# Substitutions in a minibinder against a Rav1 C-terminal domain protein

The target is a eukaryotic RAVE complex protein Rav1 C-terminal domain-containing protein, possibly a single domain of it.

Target sequence: MESQRKSVRETLIQSVGFCPKDAIGWLYAARGYYKIKDYHSCVECVAPALRNEKTRREAQHLLAFSLMHTNQTEAAAGAFFKSVSLGNDTDWQPLVELFLEHPKLRLT

Starting minibinder, 69 residues: SLEEYQRIQKKLIKRLHRILRKYNRLRSSPKATEADPEASLEELRELQEIMQANAAKMREARAAEEAAQ

Folding the sequences together gives this model.
Amino acid sequence: MESQRKSVRETLIQSVGFCPKDAIGWLYAARGYYKIKDYHSCVECVAPALRNEKTRREAQHLLAFSLMHTNQTEAAAGAFFKSVSLGNDTDWQPLVELFLEHPKLRLT
Amino acid sequence: SLEEYQRIQKKLIKRLHRILRKYNRLRSSPKATEADPEASLEELRELQEIMQANAAKMREARAAEEAAQ
């Protein structure tokens, strides 16, 4: 067992040679972590993909669901709100469900 | 048509955003005004049903278009 953990982004850049500006590569990494239910690692990979128009829509979708799965309910609601605005049309459903389940939520 | 249902859904999403922002404003007021935040939650539940029905029509219309190709 390693005595010190590297961040997922740091590992991908250093050990795999990810380019920090390769938004498509970061999106694929985020997809992979989401599929194996590693939602924290998924969140770490979405930031570079959020800055690029080609990958932003899907990255925002993955972020919102990963925040929901890690019980960051208020951040997830804000992320779903943005996700719907970017054209992830079906993300309205989890957004509504969060508000009905957690009526004290605030949009920021 | 699929295009019409897509336009309707886009309008419903805008309405959803207005309801959610209204609810947050009313809930955040220290002076609980005459507007009832629970009425906004009821409105949200009603909108959810409408959006679910329209989304089902969109899925049906999309499938019909694919079958016609």

The target's site has a largely hydrophobic helical surface, including Phe81, Val84, Trp92, Leu95, Val96, Phe99 and Leu100, along with acidic Asp89 and Glu97 and a loop from Pro103 to Leu107. The binder meets it with two helices. Below, residues numbered above 69 belong to the target, and the rest to the binder.

All structures and outcomes here come from computational predictions of the interface, not from measurements. Each mutant is built on and compared with the current lead, initially the starting design.

## Trp for Arg27, Glu for Ser28, Leu for Gln48

This mutant has tryptophan in place of Arg27, glutamate in place of Ser28 and leucine in place of Gln48. On the first helix, Arg27 hydrogen-bonds to the target loop's backbone and Ser28 to Arg106; on the second, Gln48 touches Val96.

Following these substitutions, the binder is predicted to bind far less tightly. No reliable binding arrangement emerges, so contacts cannot identify the cause.

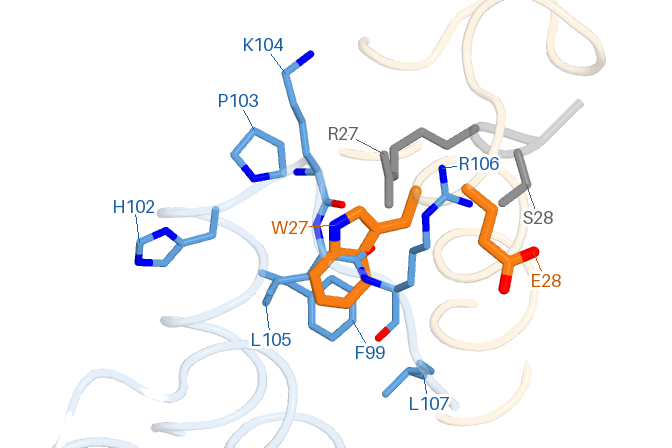
Trp for Arg27 and Glu for Ser28, overlaid on the earlier pose near target Pro103 to Leu107, with old side chains gray, new ones orange and target residues blue. In every panel, a dashed line is a polar contact in that particular model; some don't hold up in repeat predictions, and the text doesn't count them.

## Lys for Leu20, Trp for Tyr23, Asn for Leu41

Here lysine stands in place of Leu20, tryptophan in place of Tyr23 and asparagine in place of Leu41. Leu20 nestles among the target's Phe81, Leu95 and Phe99, while Tyr23 and Leu41 both meet Pro103.

The combination is likely a large setback, and the binder's placement becomes uncertain. Burying lysine's charge among hydrophobic groups is a plausible cost, though it is not tested alone.

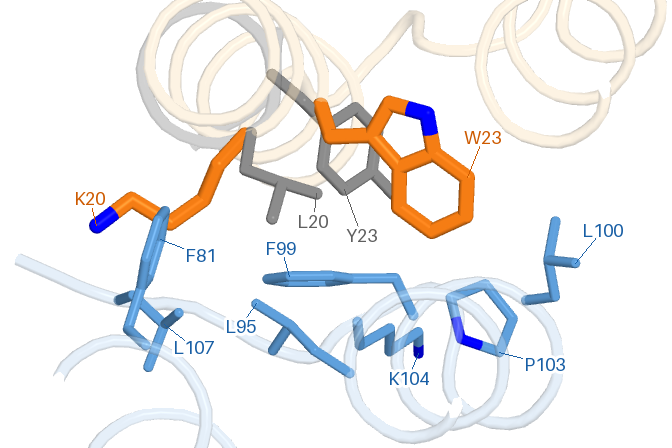
Lys for Leu20 and Trp for Tyr23, with target Phe81, Leu95, Phe99 and Pro103.

## Asn for Leu44

Asparagine goes in place of Leu44, a second-helix residue resting against the target's Val96 and Leu100.

Incorporating it is expected to reduce affinity sharply. The complex cannot be modelled with confidence. The two side chains are similar in size, so the trouble is probably a polar amide facing a nonpolar surface.

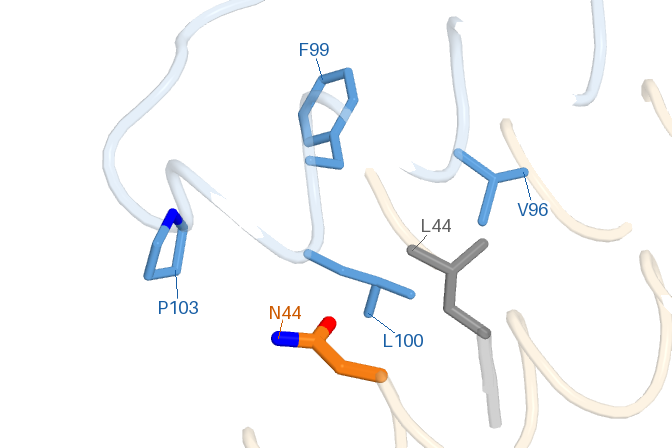
Asn for Leu44, overlaid on the earlier pose beside target Val96, Phe99 and Leu100.

## Trp for His17

This mutant carries tryptophan in place of His17, which lies on the first helix against the target's Phe81 and Val84.

With this substitution, the binder is predicted to bind less tightly. Its position is unresolved, but the double ring may be too bulky here.

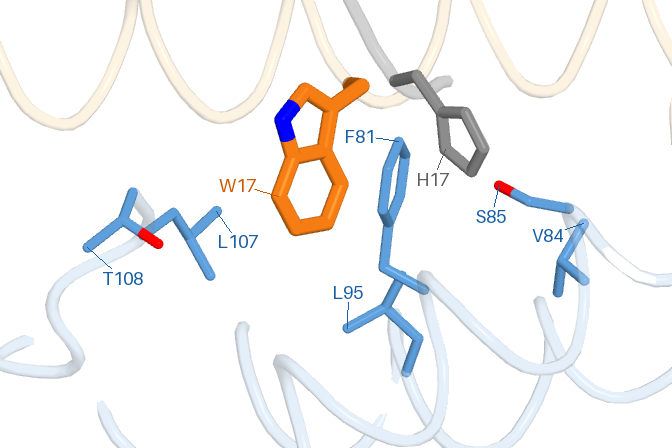
Trp for His17, with target Phe81, Val84 and Ser85.

## Tyr for Gln48

Tyrosine goes in place of Gln48, whose partner on the target is Val96.

This is likely a large improvement, and the mutant becomes the current lead. Tyr48 contacts Trp92, Val96, Glu97 and Leu100, and hydrogen-bonds to Glu97. Its ring presumably covers hydrophobic surface while its hydroxyl suits the neighboring acid.

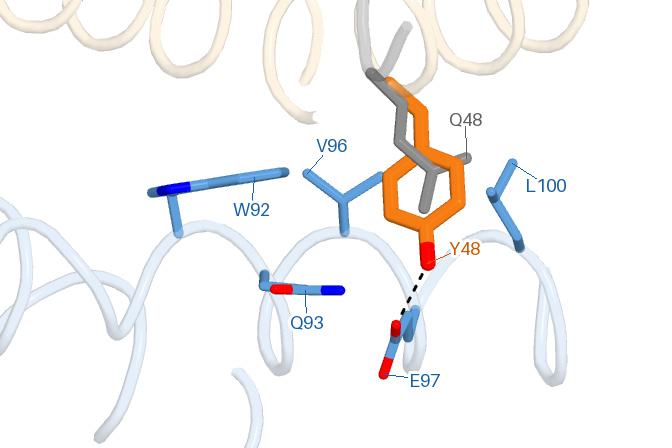
Tyr for Gln48, with target Trp92, Val96, Glu97 and Leu100.

## Tyr for Gln9, Tyr for Asn24, Leu for Arg27

This mutant has tyrosine in place of both Gln9 and Asn24, and leucine in place of Arg27. Gln9 grazes the target's Trp92, while Asn24 and Arg27 hydrogen-bond to the loop's backbone.

Incorporating these substitutions is predicted to reduce affinity greatly, with no dependable placement for the binder. Lost loop bonds or added bulk could contribute, but their effects cannot be separated.

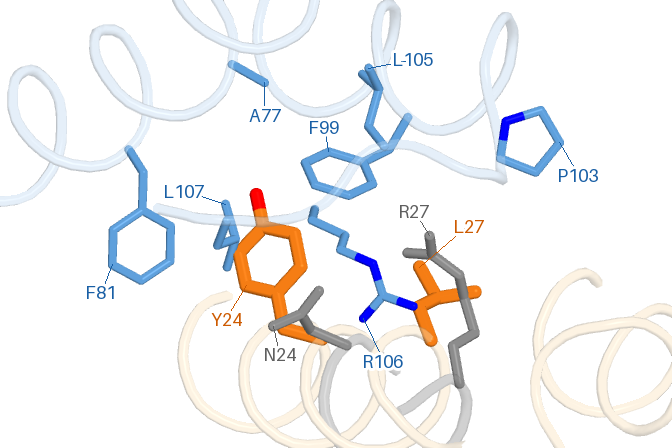
Leu for Arg27 and Tyr for Asn24, overlaid on the earlier pose near target Leu105, Arg106 and Leu107.

## Leu for His17

Leucine goes in place of His17, which in the current lead touches the target's Phe81, Val84 and Ser85.

Following this substitution, the binder is predicted to bind far more tightly, and it becomes the current lead, retaining Tyr48. Leu17 lies against Phe81 and Val84, gaining no new partner. It may match this patch better than polar histidine while avoiding tryptophan's bulk.

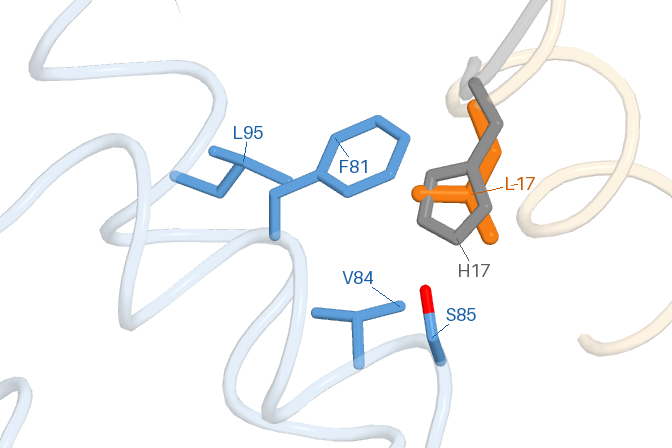
Leu for His17, with target Phe81, Val84 and Ser85.

## Asn for Ser28

Here asparagine stands in place of Ser28, which now only brushes the target's Arg106.

The substitution is likely a wash and is not kept. Asn28 is equally peripheral, which may explain the result. The binder's Arg27 loses its hydrogen bond to Leu105 without evident cost.

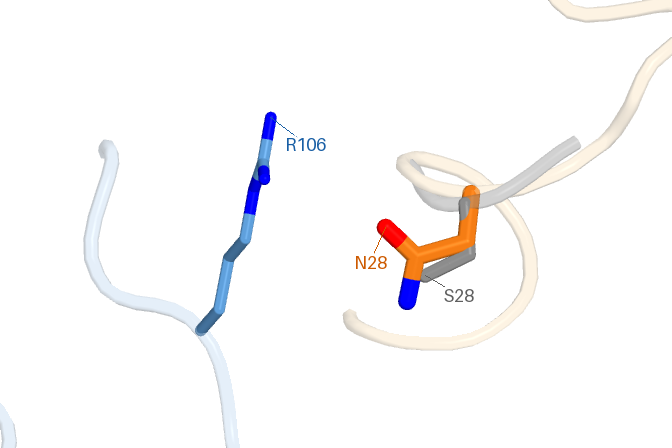
Asn for Ser28, with target Arg106.

## Leu for Tyr48

Leucine goes in place of Tyr48, which spans the target's Trp92, Val96, Glu97 and Leu100.

Incorporating it is expected to reduce affinity substantially, so tyrosine stays. Leu48 reaches only Trp92 and Val96, and the hydrogen bond to Glu97 disappears. Hydrophobicity alone seems insufficient: tyrosine's reach, its hydroxyl or both probably matter.

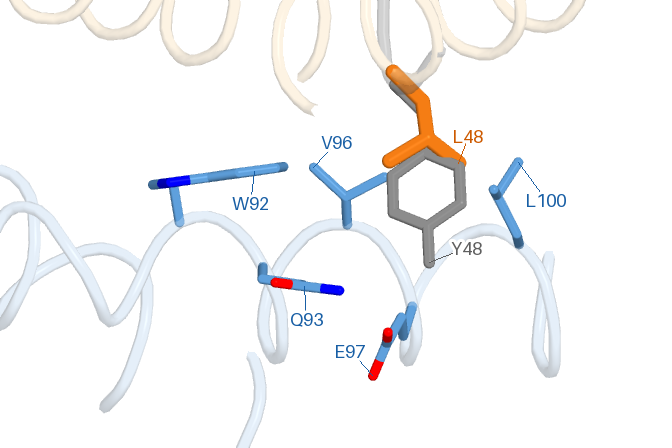
Leu for Tyr48, with target Trp92, Val96, Glu97 and Leu100.

## Ser for Ile13, Ala for Leu20, Val for Arg27

This mutant has serine in place of Ile13, alanine in place of Leu20 and valine in place of Arg27. On the target, Ile13 touches Asp89, Leu20 meets Phe81, Leu95 and Phe99, and Arg27 bonds to the loop.

Following these substitutions, predicted binding is far weaker. Ser13 and Val27 make only glancing contacts, and Ala20 misses Leu95. Despite some new contacts elsewhere, the binder's Lys10 loses its salt bridge to Asp89, and Leu44 leaves Val96 and Leu100. Together, the smaller side chains may let the interface shift.

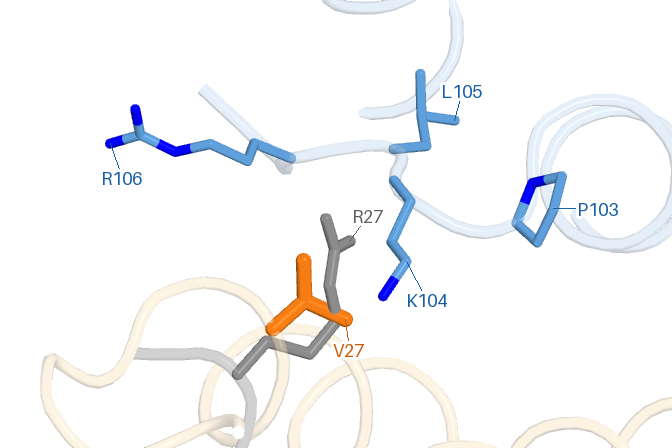
Val for Arg27, with target Pro103 to Arg106.

## Trp for Leu16

Tryptophan goes in place of Leu16, a first-helix residue seated against the target's Trp92 and Val96.

This is likely a major setback. No trustworthy arrangement is found, but a space suited to leucine may lack room for a large, rigid ring system.

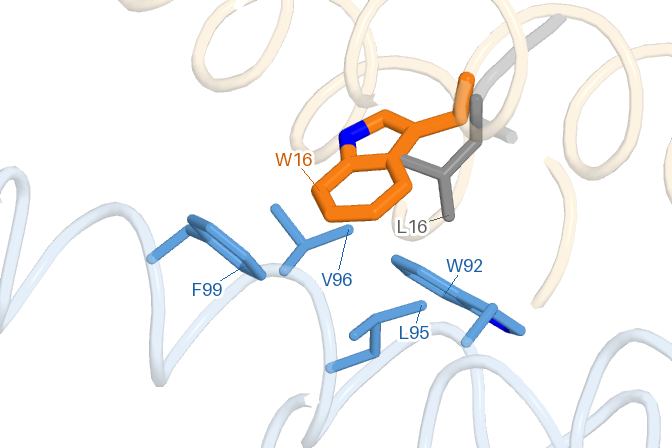
Trp for Leu16, overlaid on the earlier pose beside target Trp92, Leu95 and Val96.

## Val for Arg27

Valine in place of Arg27 now comes alone. The arginine touches the target's Lys104 and hydrogen-bonds to the backbone of Pro103, Lys104 and Leu105.

Incorporating valine is predicted to leave affinity about the same, and the current lead stands. Val27 merely skims Leu105 and Arg106. The lost bonds may be worth little because water competes for them. This also suggests that the setback with Ser13 and Ala20 owes more to those substitutions than to valine.

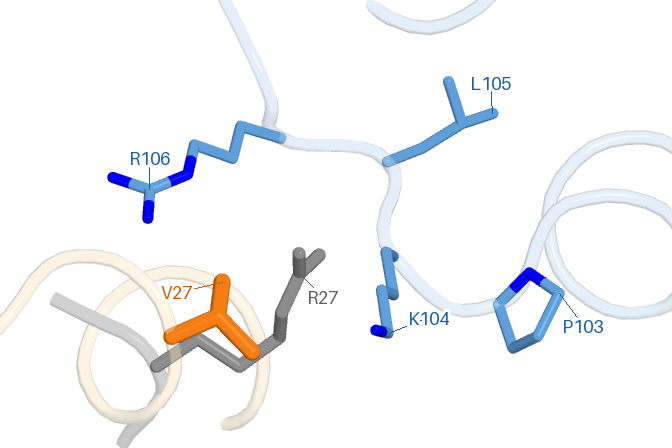
Val for Arg27, beside target Pro103, Lys104, Leu105 and Arg106.

## Glu for Asp36

Glutamate goes in place of Asp36, a second-helix residue with no lasting target contact.

The binder is expected to bind about as tightly as the current lead, which is retained. Glu36 keeps the charge and also stays clear of the target, probably explaining the indifference. Arg27 again loses its bond to Leu105.

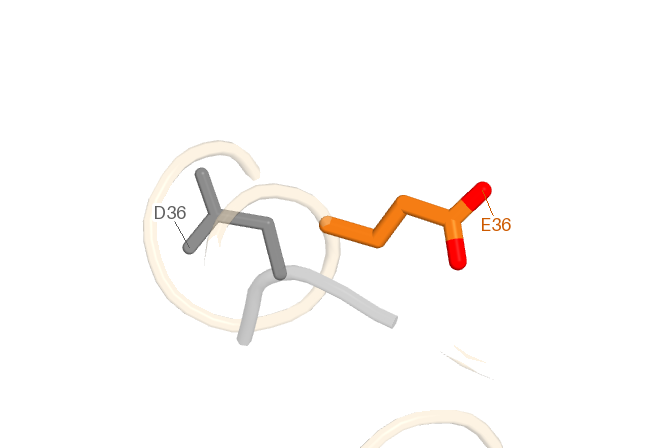
Glu for Asp36, with no target residue near enough to draw.

## Tyr for Ile13, Phe for Tyr23, Phe for Leu44

This mutant has tyrosine in place of Ile13 and phenylalanine in place of both Tyr23 and Leu44. Ile13 touches the target's Asp89, Tyr23 meets Phe99 and bonds to Pro103, and Leu44 covers Val96 and Leu100.

The set is likely a severe setback, leaving the binding geometry uncertain. Crowding at positions 13 and 44 is plausible, but no single substitution can be blamed.

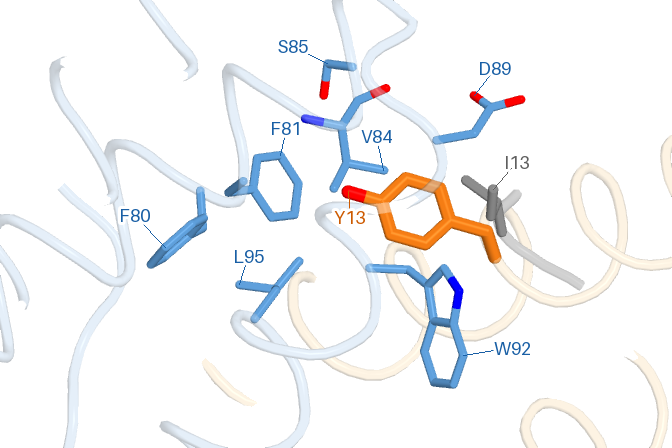
Tyr for Ile13, overlaid on the earlier pose near target Val84, Asp89 and Trp92.

## Lys for Tyr23, Asn for Ser28, Leu for Pro37

Here lysine stands in place of Tyr23, asparagine in place of Ser28 and leucine in place of Pro37. Tyr23 contacts the target's Phe99 and Pro103, Ser28 grazes Arg106, and Pro37 has no consistent partner.

Incorporating these substitutions is predicted to boost affinity, making this mutant the current lead. Lys23 keeps the hydrogen bond to Pro103's backbone but gives up Phe99, Asn28 remains marginal, and Leu37 stays off the interface. Arg27 gains contact with Arg106 and loses its bond to Leu105. These contacts do not clearly explain the gain. Asn28 alone is neutral, so lysine or a steadier second helix without proline may contribute.

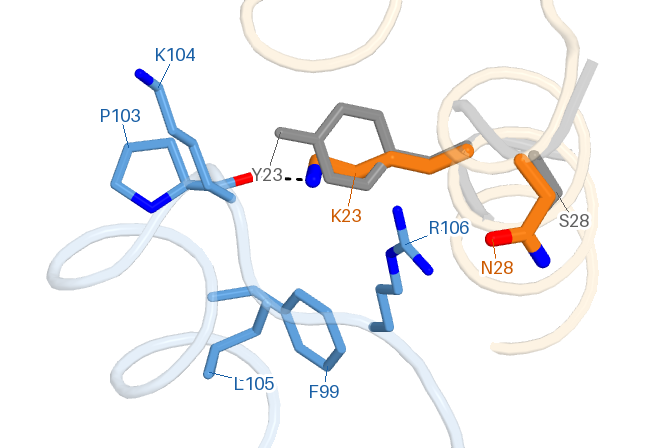
Lys for Tyr23 and Asn for Ser28, with target Phe99, Pro103 and Arg106.

## Leu for Arg21

Leucine goes in place of Arg21, which leans from the first helix onto the target's Phe81.

This is likely a wash, so arginine remains. Leu21 keeps the same contact, suggesting that either leucine or arginine's hydrocarbon stem can serve the ring.

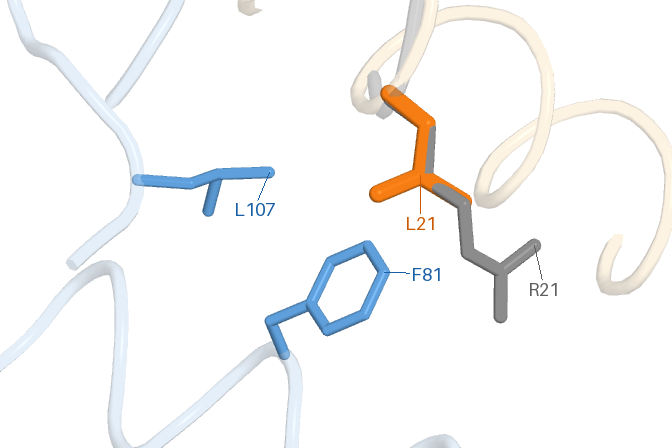
Leu for Arg21, with target Phe81 and Leu107.

## The resulting design and what the target wants

The best design overall is: SLEEYQRIQKKLIKRLLRILRKKNRLRNSPKATEADLEASLEELRELYEIMQANAAKMREARAAEEAAQ

It carries Leu17, Lys23, Asn28, Leu37 and Tyr48, has a confidently modelled interface, and is predicted to bind far better than the start.

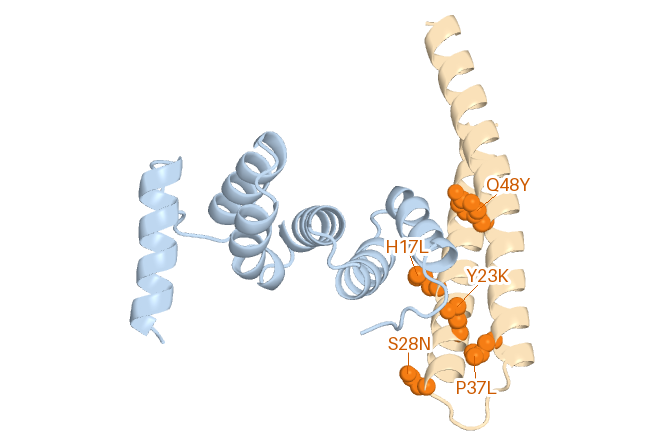
The whole final complex, with the target pale blue, the binder pale orange and side chains that differ from the start as orange spheres.

The predictions favor medium-sized hydrophobic side chains along the target's helical surface: binder Leu16 against Trp92 and Val96, Leu17 against Phe81 and Val84, and Leu44 against Val96, Phe99 and Leu100. Leu20 appears to belong to this core too, although it is only varied in combinations. At position 48 they favor tyrosine, which covers nonpolar surface while hydrogen-bonding to Glu97.

The edges look more permissive, with positions 21, 27, 28 and 36 each accepting an alternative, while Lys23, Asn28 and Leu37 are favored as a set. The predictions argue against tryptophan at 16 or 17, asparagine at 44 and leucine at 48, and more tentatively against charging or shrinking position 20.